Side-chain swaps in a minibinder against KaiB

The target was the circadian clock protein KaiB from Actinomycetes: MTDYAFRLFVAGQSERSSAAESNLRALAETRLPGGYEMEVVDVVDRPGLAEEQRILATPTVVRLRPLPQLRVVGDLSDPPRVANALDLPGESQEFREEKEAGGA

The starting binder was this 69-residue miniprotein: SLLEKIKLAAEIYQKAIKEAAKKGDSDEKIEVYLKAINEVKDRIPGLKDRKKLMRFFIFIIYVVDEILN

Folding the sequences together gives this model.
Amino acid sequence: MTDYAFRLFVAGQSERSSAAESNLRALAETRLPGGYEMEVVDVVDRPGLAEEQRILATPTVVRLRPLPQLRVVGDLSDPPRVANALDLPGESQEFREEKEAGGA
Amino acid sequence: SLLEKIKLAAEIYQKAIKEAAKKGDSDEKIEVYLKAINEVKDRIPGLKDRKKLMRFFIFIIYVVDEILN
């Protein structure tokens, strides 16, 4: 059913952490209607997992599926940039530079 | 001394944030942060164990992102 899974690493229960989660969730809802899994991990609570995933800054989102894994480090507030970096479908228009509107 | 270690590491990490912001690719950002963690290891004694180093650095991430922000 869902071929997309994400793990969002945050540090603490701050407004920055909540904003990162909201940004990622909004993007995933837009690009992956009906088909994603998401886990939010606080690096303070699970430092072993953060080390294993080589998390060196927060927020960081890792696309666990599909392979290969992709990630975005830092600010998640630019939806087109994050979507491109995570290779999400439904990017219906590359801006004027790429021409083809509706190409997704 | 512990406070001095925290201040130095936070400074290193904050500098890394600024450098990473100039990169367009996450792999390049990761390299910036890897350099930062190596600088922490080199300049702060007592962090030779990799797991201890990583836990200290994760704590610094928390301090910078949650407390100093």

Every structure and every effect on binding here was a computational prediction, and none was measured.

The first design made the swap K29F in the binder's second helix and ranked lower than the start, which remained the current lead. K29 had rested against the target's V73, but with phenylalanine the binder could not be placed reliably. A rigid ring may have fitted less well than a flexible, charged chain.

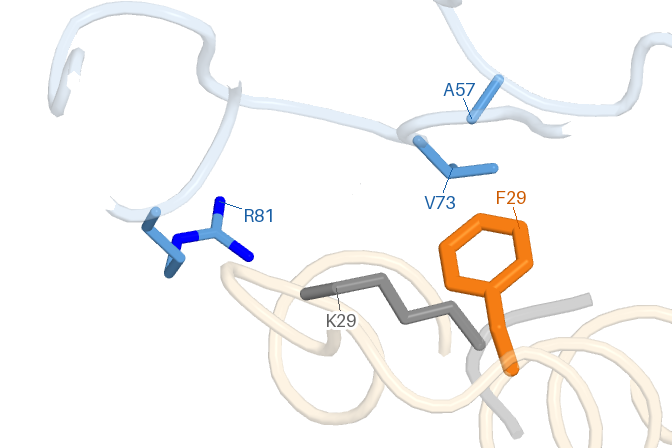
K29F overlaid on the earlier pose near target A57, V73 and R81, with the old side chain gray, the new one orange and target residues blue. These views use one predicted model apiece and draw its polar contacts as dashes; the discussion ignores those that don't recur across predictions.

D65Y, in the third helix, also ranked lower. The aspartate had formed a salt bridge with the target's R16 and a hydrogen bond with its T58. The variant had no trustworthy binding position, so it was only an inference that tyrosine was too bulky for this polar spot.

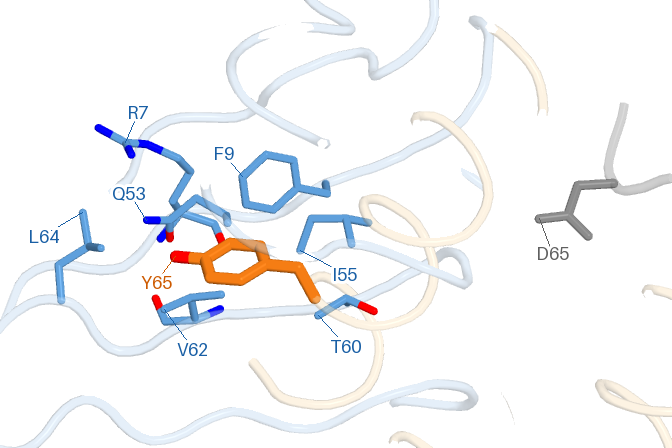
D65Y overlaid on the earlier pose, with target residues including Q53, I55, T60 and V62.

Next came S26F in the second helix, which fell below the current lead. Serine had hydrogen-bonded to the backbone of the target's strand at R71 and V73. Phenylalanine's side chain could offer no such bond and may have crowded the strand, although the variant's placement was too uncertain to tell.

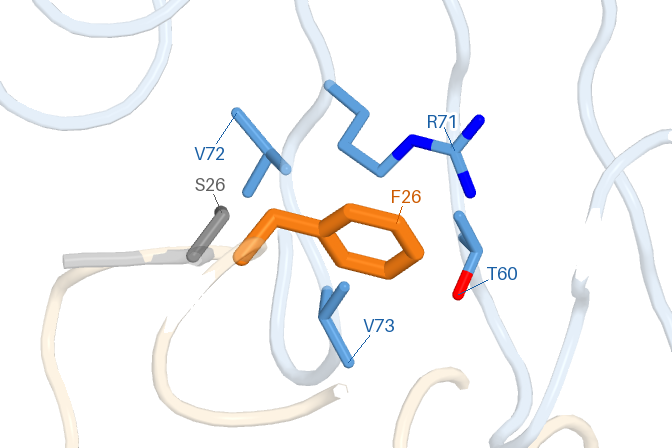
S26F overlaid on the earlier pose beside target R71, V72 and V73.

With L34K, further along that helix, the ranking dropped again. Leucine had made a hydrophobic contact with the target's L56, for which a charged lysine was plausibly a poorer partner. No dependable complex emerged to confirm this.

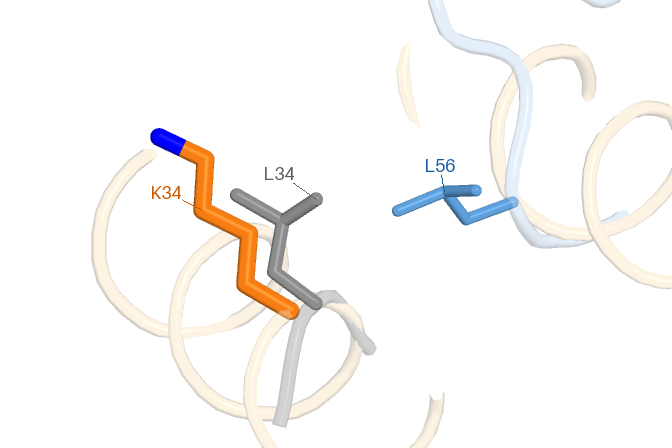
L34K overlaid on the earlier pose next to target L56.

R55Y, in the third helix, ranked lower too, leaving the start as the current lead. The arginine had only grazed the target's P47, so its contacts did not explain why the tyrosine variant lacked a clear binding position.

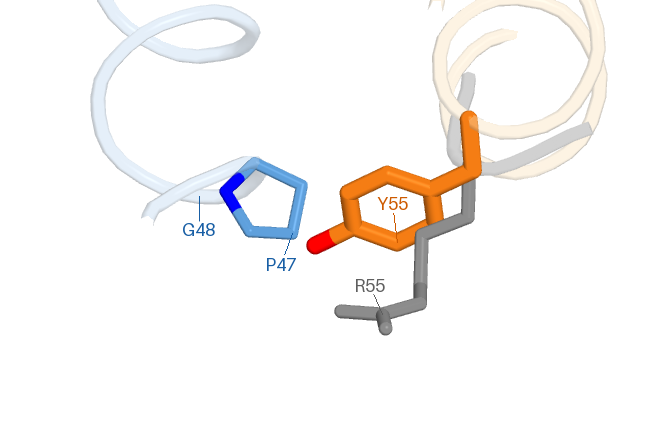
R55Y near target P47 and G48.

The swap I58Y, one turn along the third helix, ranked far higher and became the current lead. Isoleucine had packed against the target's V43 and P47. Tyrosine kept both, reached A50 and I55 as well, and hydrogen-bonded to the target backbone at A50, E51 and I55. Its ring probably filled the site more fully while its hydroxyl secured the far end. The gain came even though binder Y13 eased away from target A57, and binder I30 from target R71.

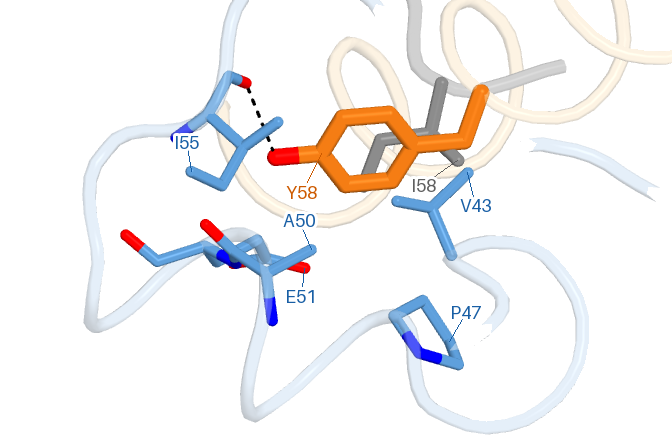
I58Y among target V43, P47, A50, E51 and I55.

On this new background, S26E ranked about level and was not kept. Glutamate preserved the hydrogen bond to the target's V73 backbone and added a salt bridge to its R81. However, binder K29 now lay near that same positive charge, and binder K29 and I30 both lost their packing against V73. These effects may have cancelled.

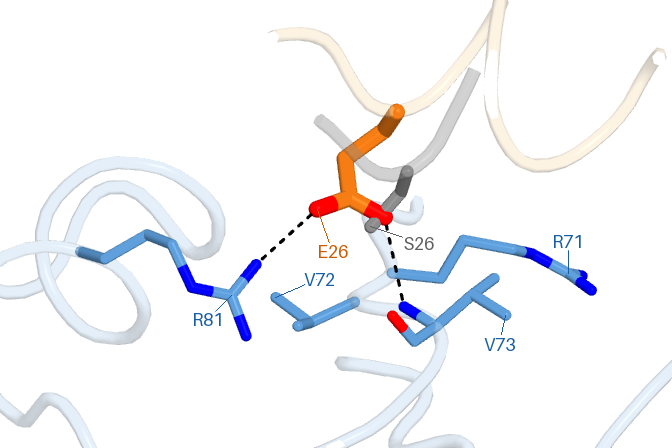
S26E beside target R71, V72, V73 and R81.

I17E, in the first helix, ranked higher and was carried forward with Y58. Isoleucine had made no consistent contact with the target, whereas glutamate formed a salt bridge with R16 on a target helix. Binder D65, already paired with that arginine, now packed against it too. The likely benefit was that an idle position had gained a charge complementary to the nearby surface.

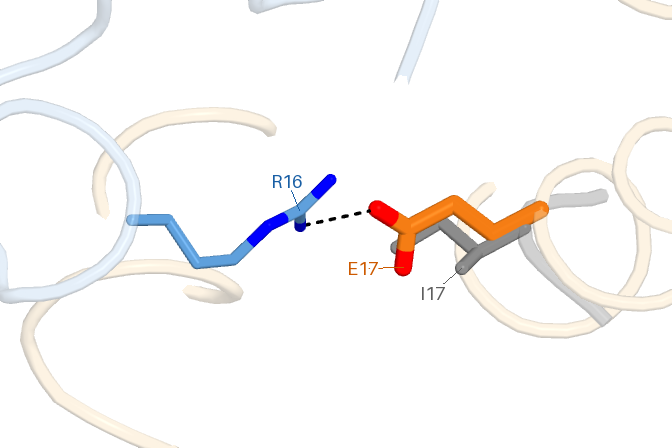
I17E and target R16.

The second-helix swap I30F left the ranking essentially unchanged and was set aside. Isoleucine had touched the target's V73, while phenylalanine leaned on its R54 and L56 instead. This looked like a trade of one packing contact for another of similar worth.

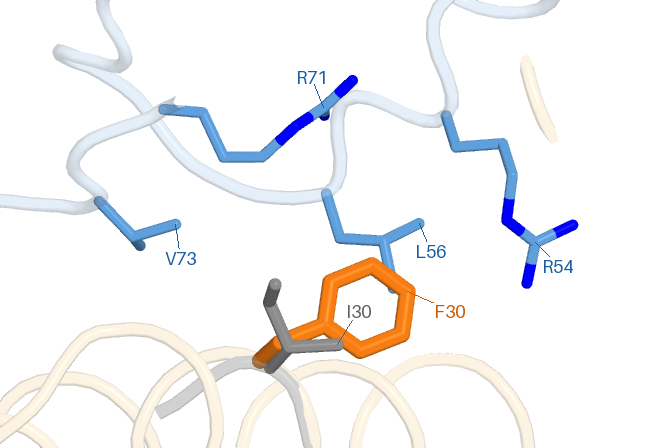
I30F with target R54, L56, R71 and V73.

D25S, in a binder loop, roughly tied with the current lead and was not retained. Neither side chain engaged the target steadily, which probably explained why removing the charge mattered little.

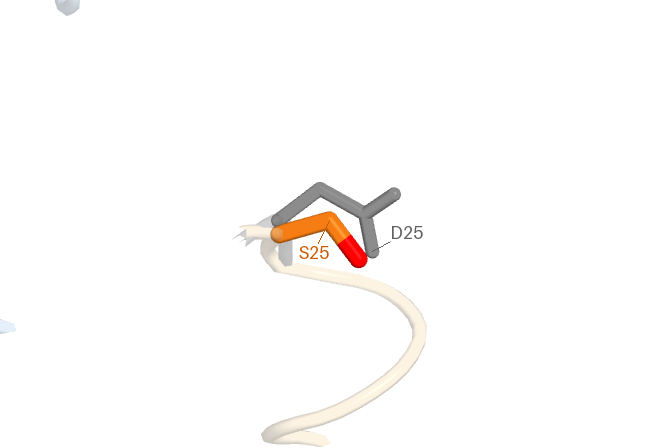
D25S, with no target residue close enough to be drawn.

The design S26T+Y33H+L34Q, all in the second helix, ranked lower. Threonine still hydrogen-bonded to the target strand, and glutamine still touched target L56. Histidine kept tyrosine's contacts with target L56 and A57 but not V73. In the third helix, binder F57 lost target L56, and binder I61 lost target A57 and T58. More polar side chains may have loosened this hydrophobic cluster, but no single swap could be blamed.

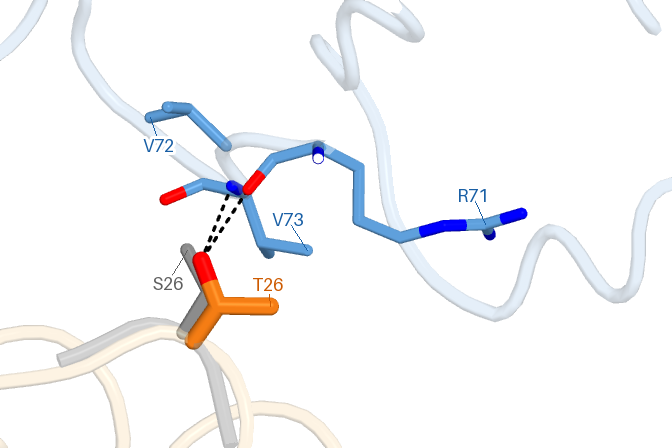
S26T beside target R71, V72 and V73.

I61F, in the third helix, also came out below the current lead. Isoleucine had sat against the target's A11, A57 and T58. Phenylalanine kept the latter two and exchanged A11 for L56, while binder F57 lost its own hold on L56. The stiff ring may have been awkward to accommodate against this loop.

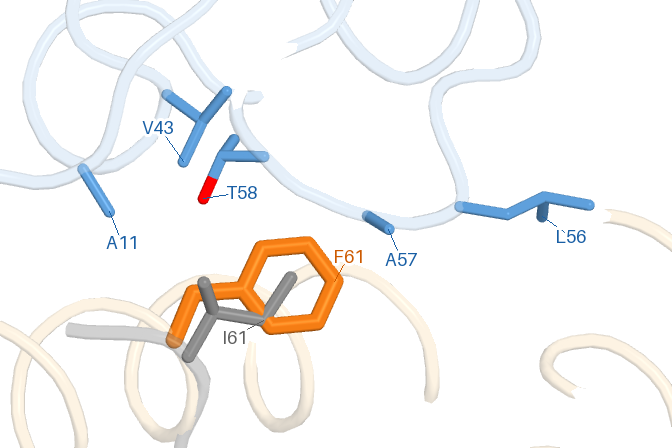
I61F among target A11, V43, L56, A57 and T58.

Combining M54L+D65T+E66L in the third helix made little difference to the ranking, and the current lead stayed. Leucine 54 met the target's E51 as methionine had. Threonine still touched target R16 but gave up aspartate's salt bridge and its hydrogen bond to target T58. Leucine 66 merely brushed target S14, where glutamate had hydrogen-bonded to the Q13 and S14 backbone. The contacts did not explain this tolerance, though binder E17 may have sufficed as the charge partner for R16.

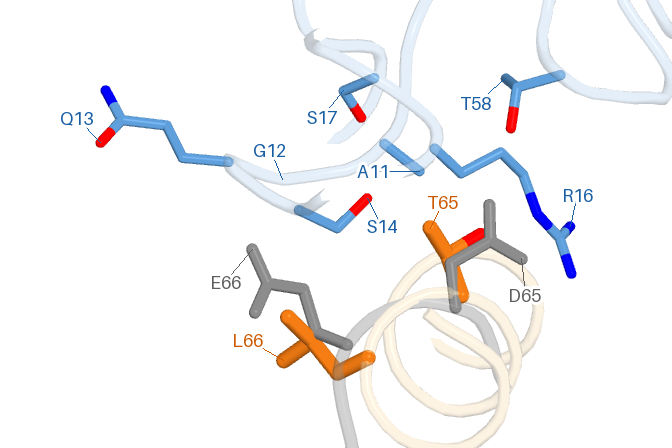
D65T+E66L near target G12, Q13, S14, R16 and T58.

S26D+Y33F+R50H, spanning the second and third helices, likewise ranked on a par and was not adopted. Aspartate maintained the hydrogen bond to the target's V73 backbone, and histidine, like arginine, only skimmed its E51. Phenylalanine reproduced tyrosine's packing against target L56, A57 and V73, suggesting that the ring mattered more than the hydroxyl at position 33.

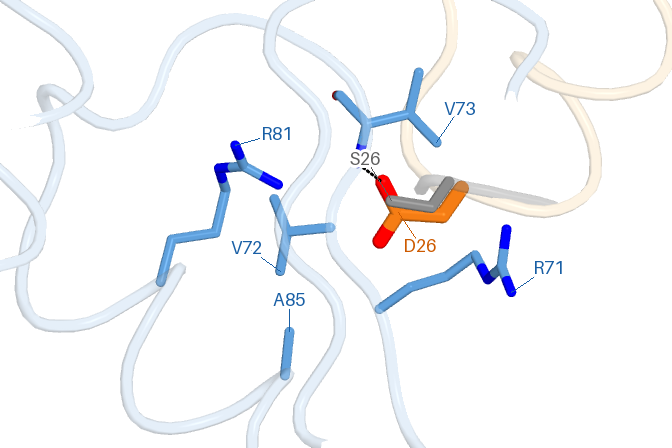
S26D near target R71, V72, V73, R81 and A85.

Y13V, in the first helix, ranked far lower. In the current lead, the tyrosine had only lightly touched the target's L56, A57 and T58, and valine made no lasting contact. The losses spread to other positions: binder Y33, F57 and I61 let go of target V73, L56 and A57, respectively. The large ring therefore seemed to brace neighbouring interface residues, a role that its own sparse contacts understated.

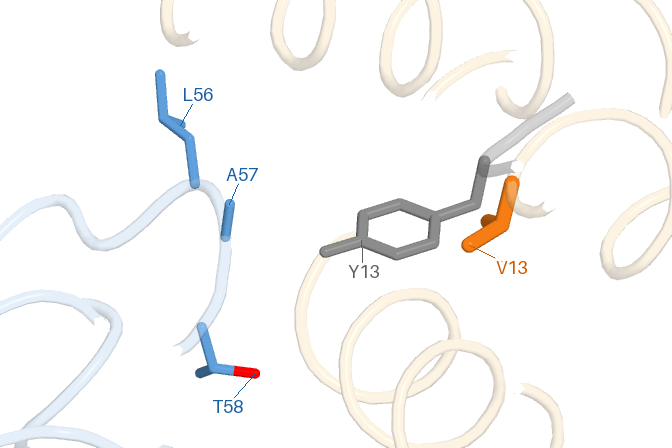
Y13V with target L56, A57 and T58.

Tried alone, R50H ranked about the same as the current lead and was left out. Arginine's glancing contact with the target's E51 disappeared, consistent with this third-helix position lying at the edge of the interface.

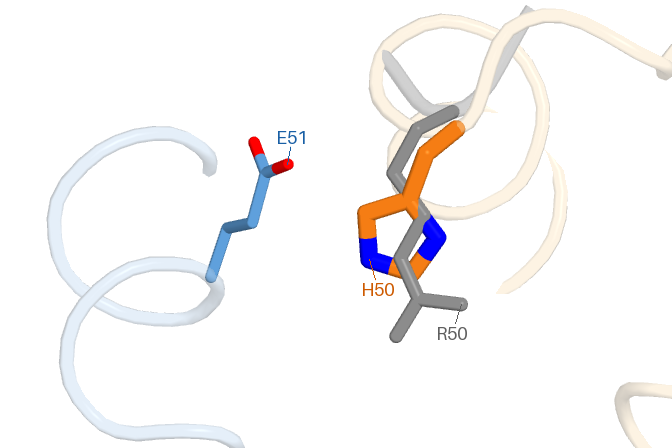
R50H and target E51.

I61M also held level, so isoleucine stayed. Like phenylalanine before it, methionine contacted the target's L56, A57 and T58, left A11, and cost binder F57 its contact with L56. Those shared losses could therefore not by themselves explain the I61F result. Methionine's flexibility may have made the difference, or a new salt bridge between binder R55 and target E51 may have compensated.

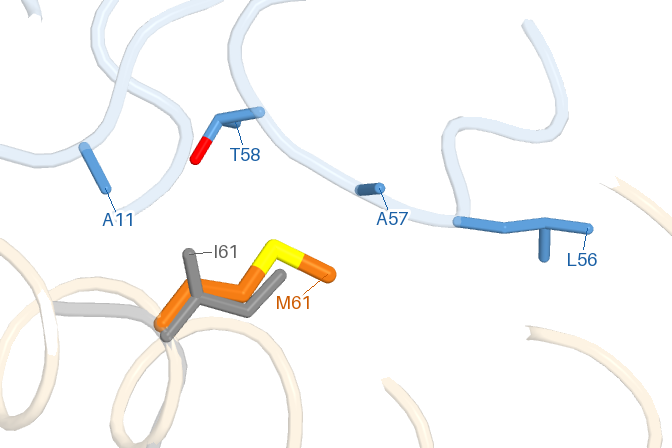
I61M among target A11, L56, A57 and T58.

The design D25S+I37L+E66N ranked higher and became the current lead. Loop position 25 still had no steady partner, and leucine 37 in the second helix touched target L56 more lightly than isoleucine had. In the third helix, asparagine hydrogen-bonded to the target backbone at A11 and S14, replacing glutamate's bonds to Q13 and S14, while binder I61 lost target A57. A shorter amide, able to donate as well as accept hydrogen bonds, may have suited that loop. Still, only D25S had been tried alone, to no clear effect, so the credit could not be assigned to one swap.

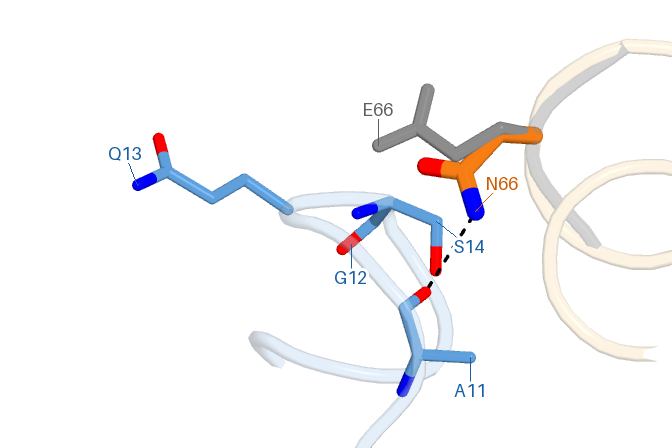
E66N beside target A11, G12, Q13 and S14.

That design was the best overall. It carried I17E+D25S+I37L+I58Y+E66N, ranked far higher than the start and had a confidently predicted interface. Its sequence was: SLLEKIKLAAEIYQKAEKEAAKKGSSDEKIEVYLKALNEVKDRIPGLKDRKKLMRFFYFIIYVVDNILN

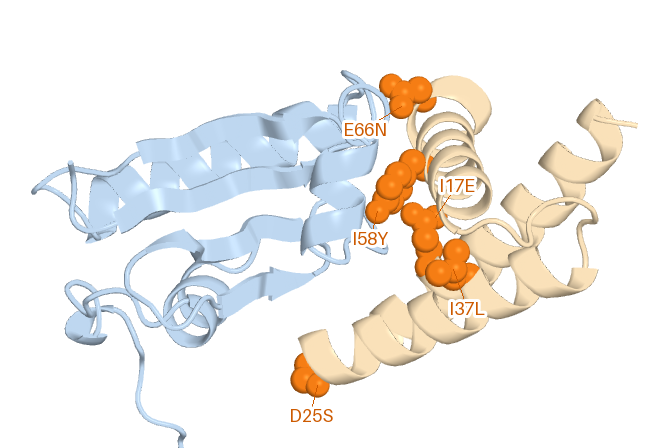
The whole final complex, with the target pale blue, the binder pale orange and the side chains that differ from the start as orange spheres.

For this face of KaiB, the predictions favored above all a tyrosine at binder position 58, packed among target V43, P47, A50 and I55 and hydrogen-bonded to the nearby backbone. They also favored glutamate at 17 opposite target R16 and, less certainly, asparagine at 66 against the target's A11 to S14 loop. Around target L56 and A57, they preferred a hydrophobic cluster on the binder: a large supporting ring at 13, tyrosine or phenylalanine at 33, leucine at 34, and isoleucine or methionine at 61. Binder position 26 suited a polar side chain able to bond to the target's V73 backbone, whether serine, aspartate or glutamate.

Binder positions 25, 30 and 50 tolerated the swaps tried. The changes to avoid for predicted binding were shrinking Y13 to valine, putting lysine at 34, and adding aromatic bulk at 26, 29, 55, 61 or 65. A new ring paid off only at 58, where it found both extra packing and backbone partners for its hydroxyl.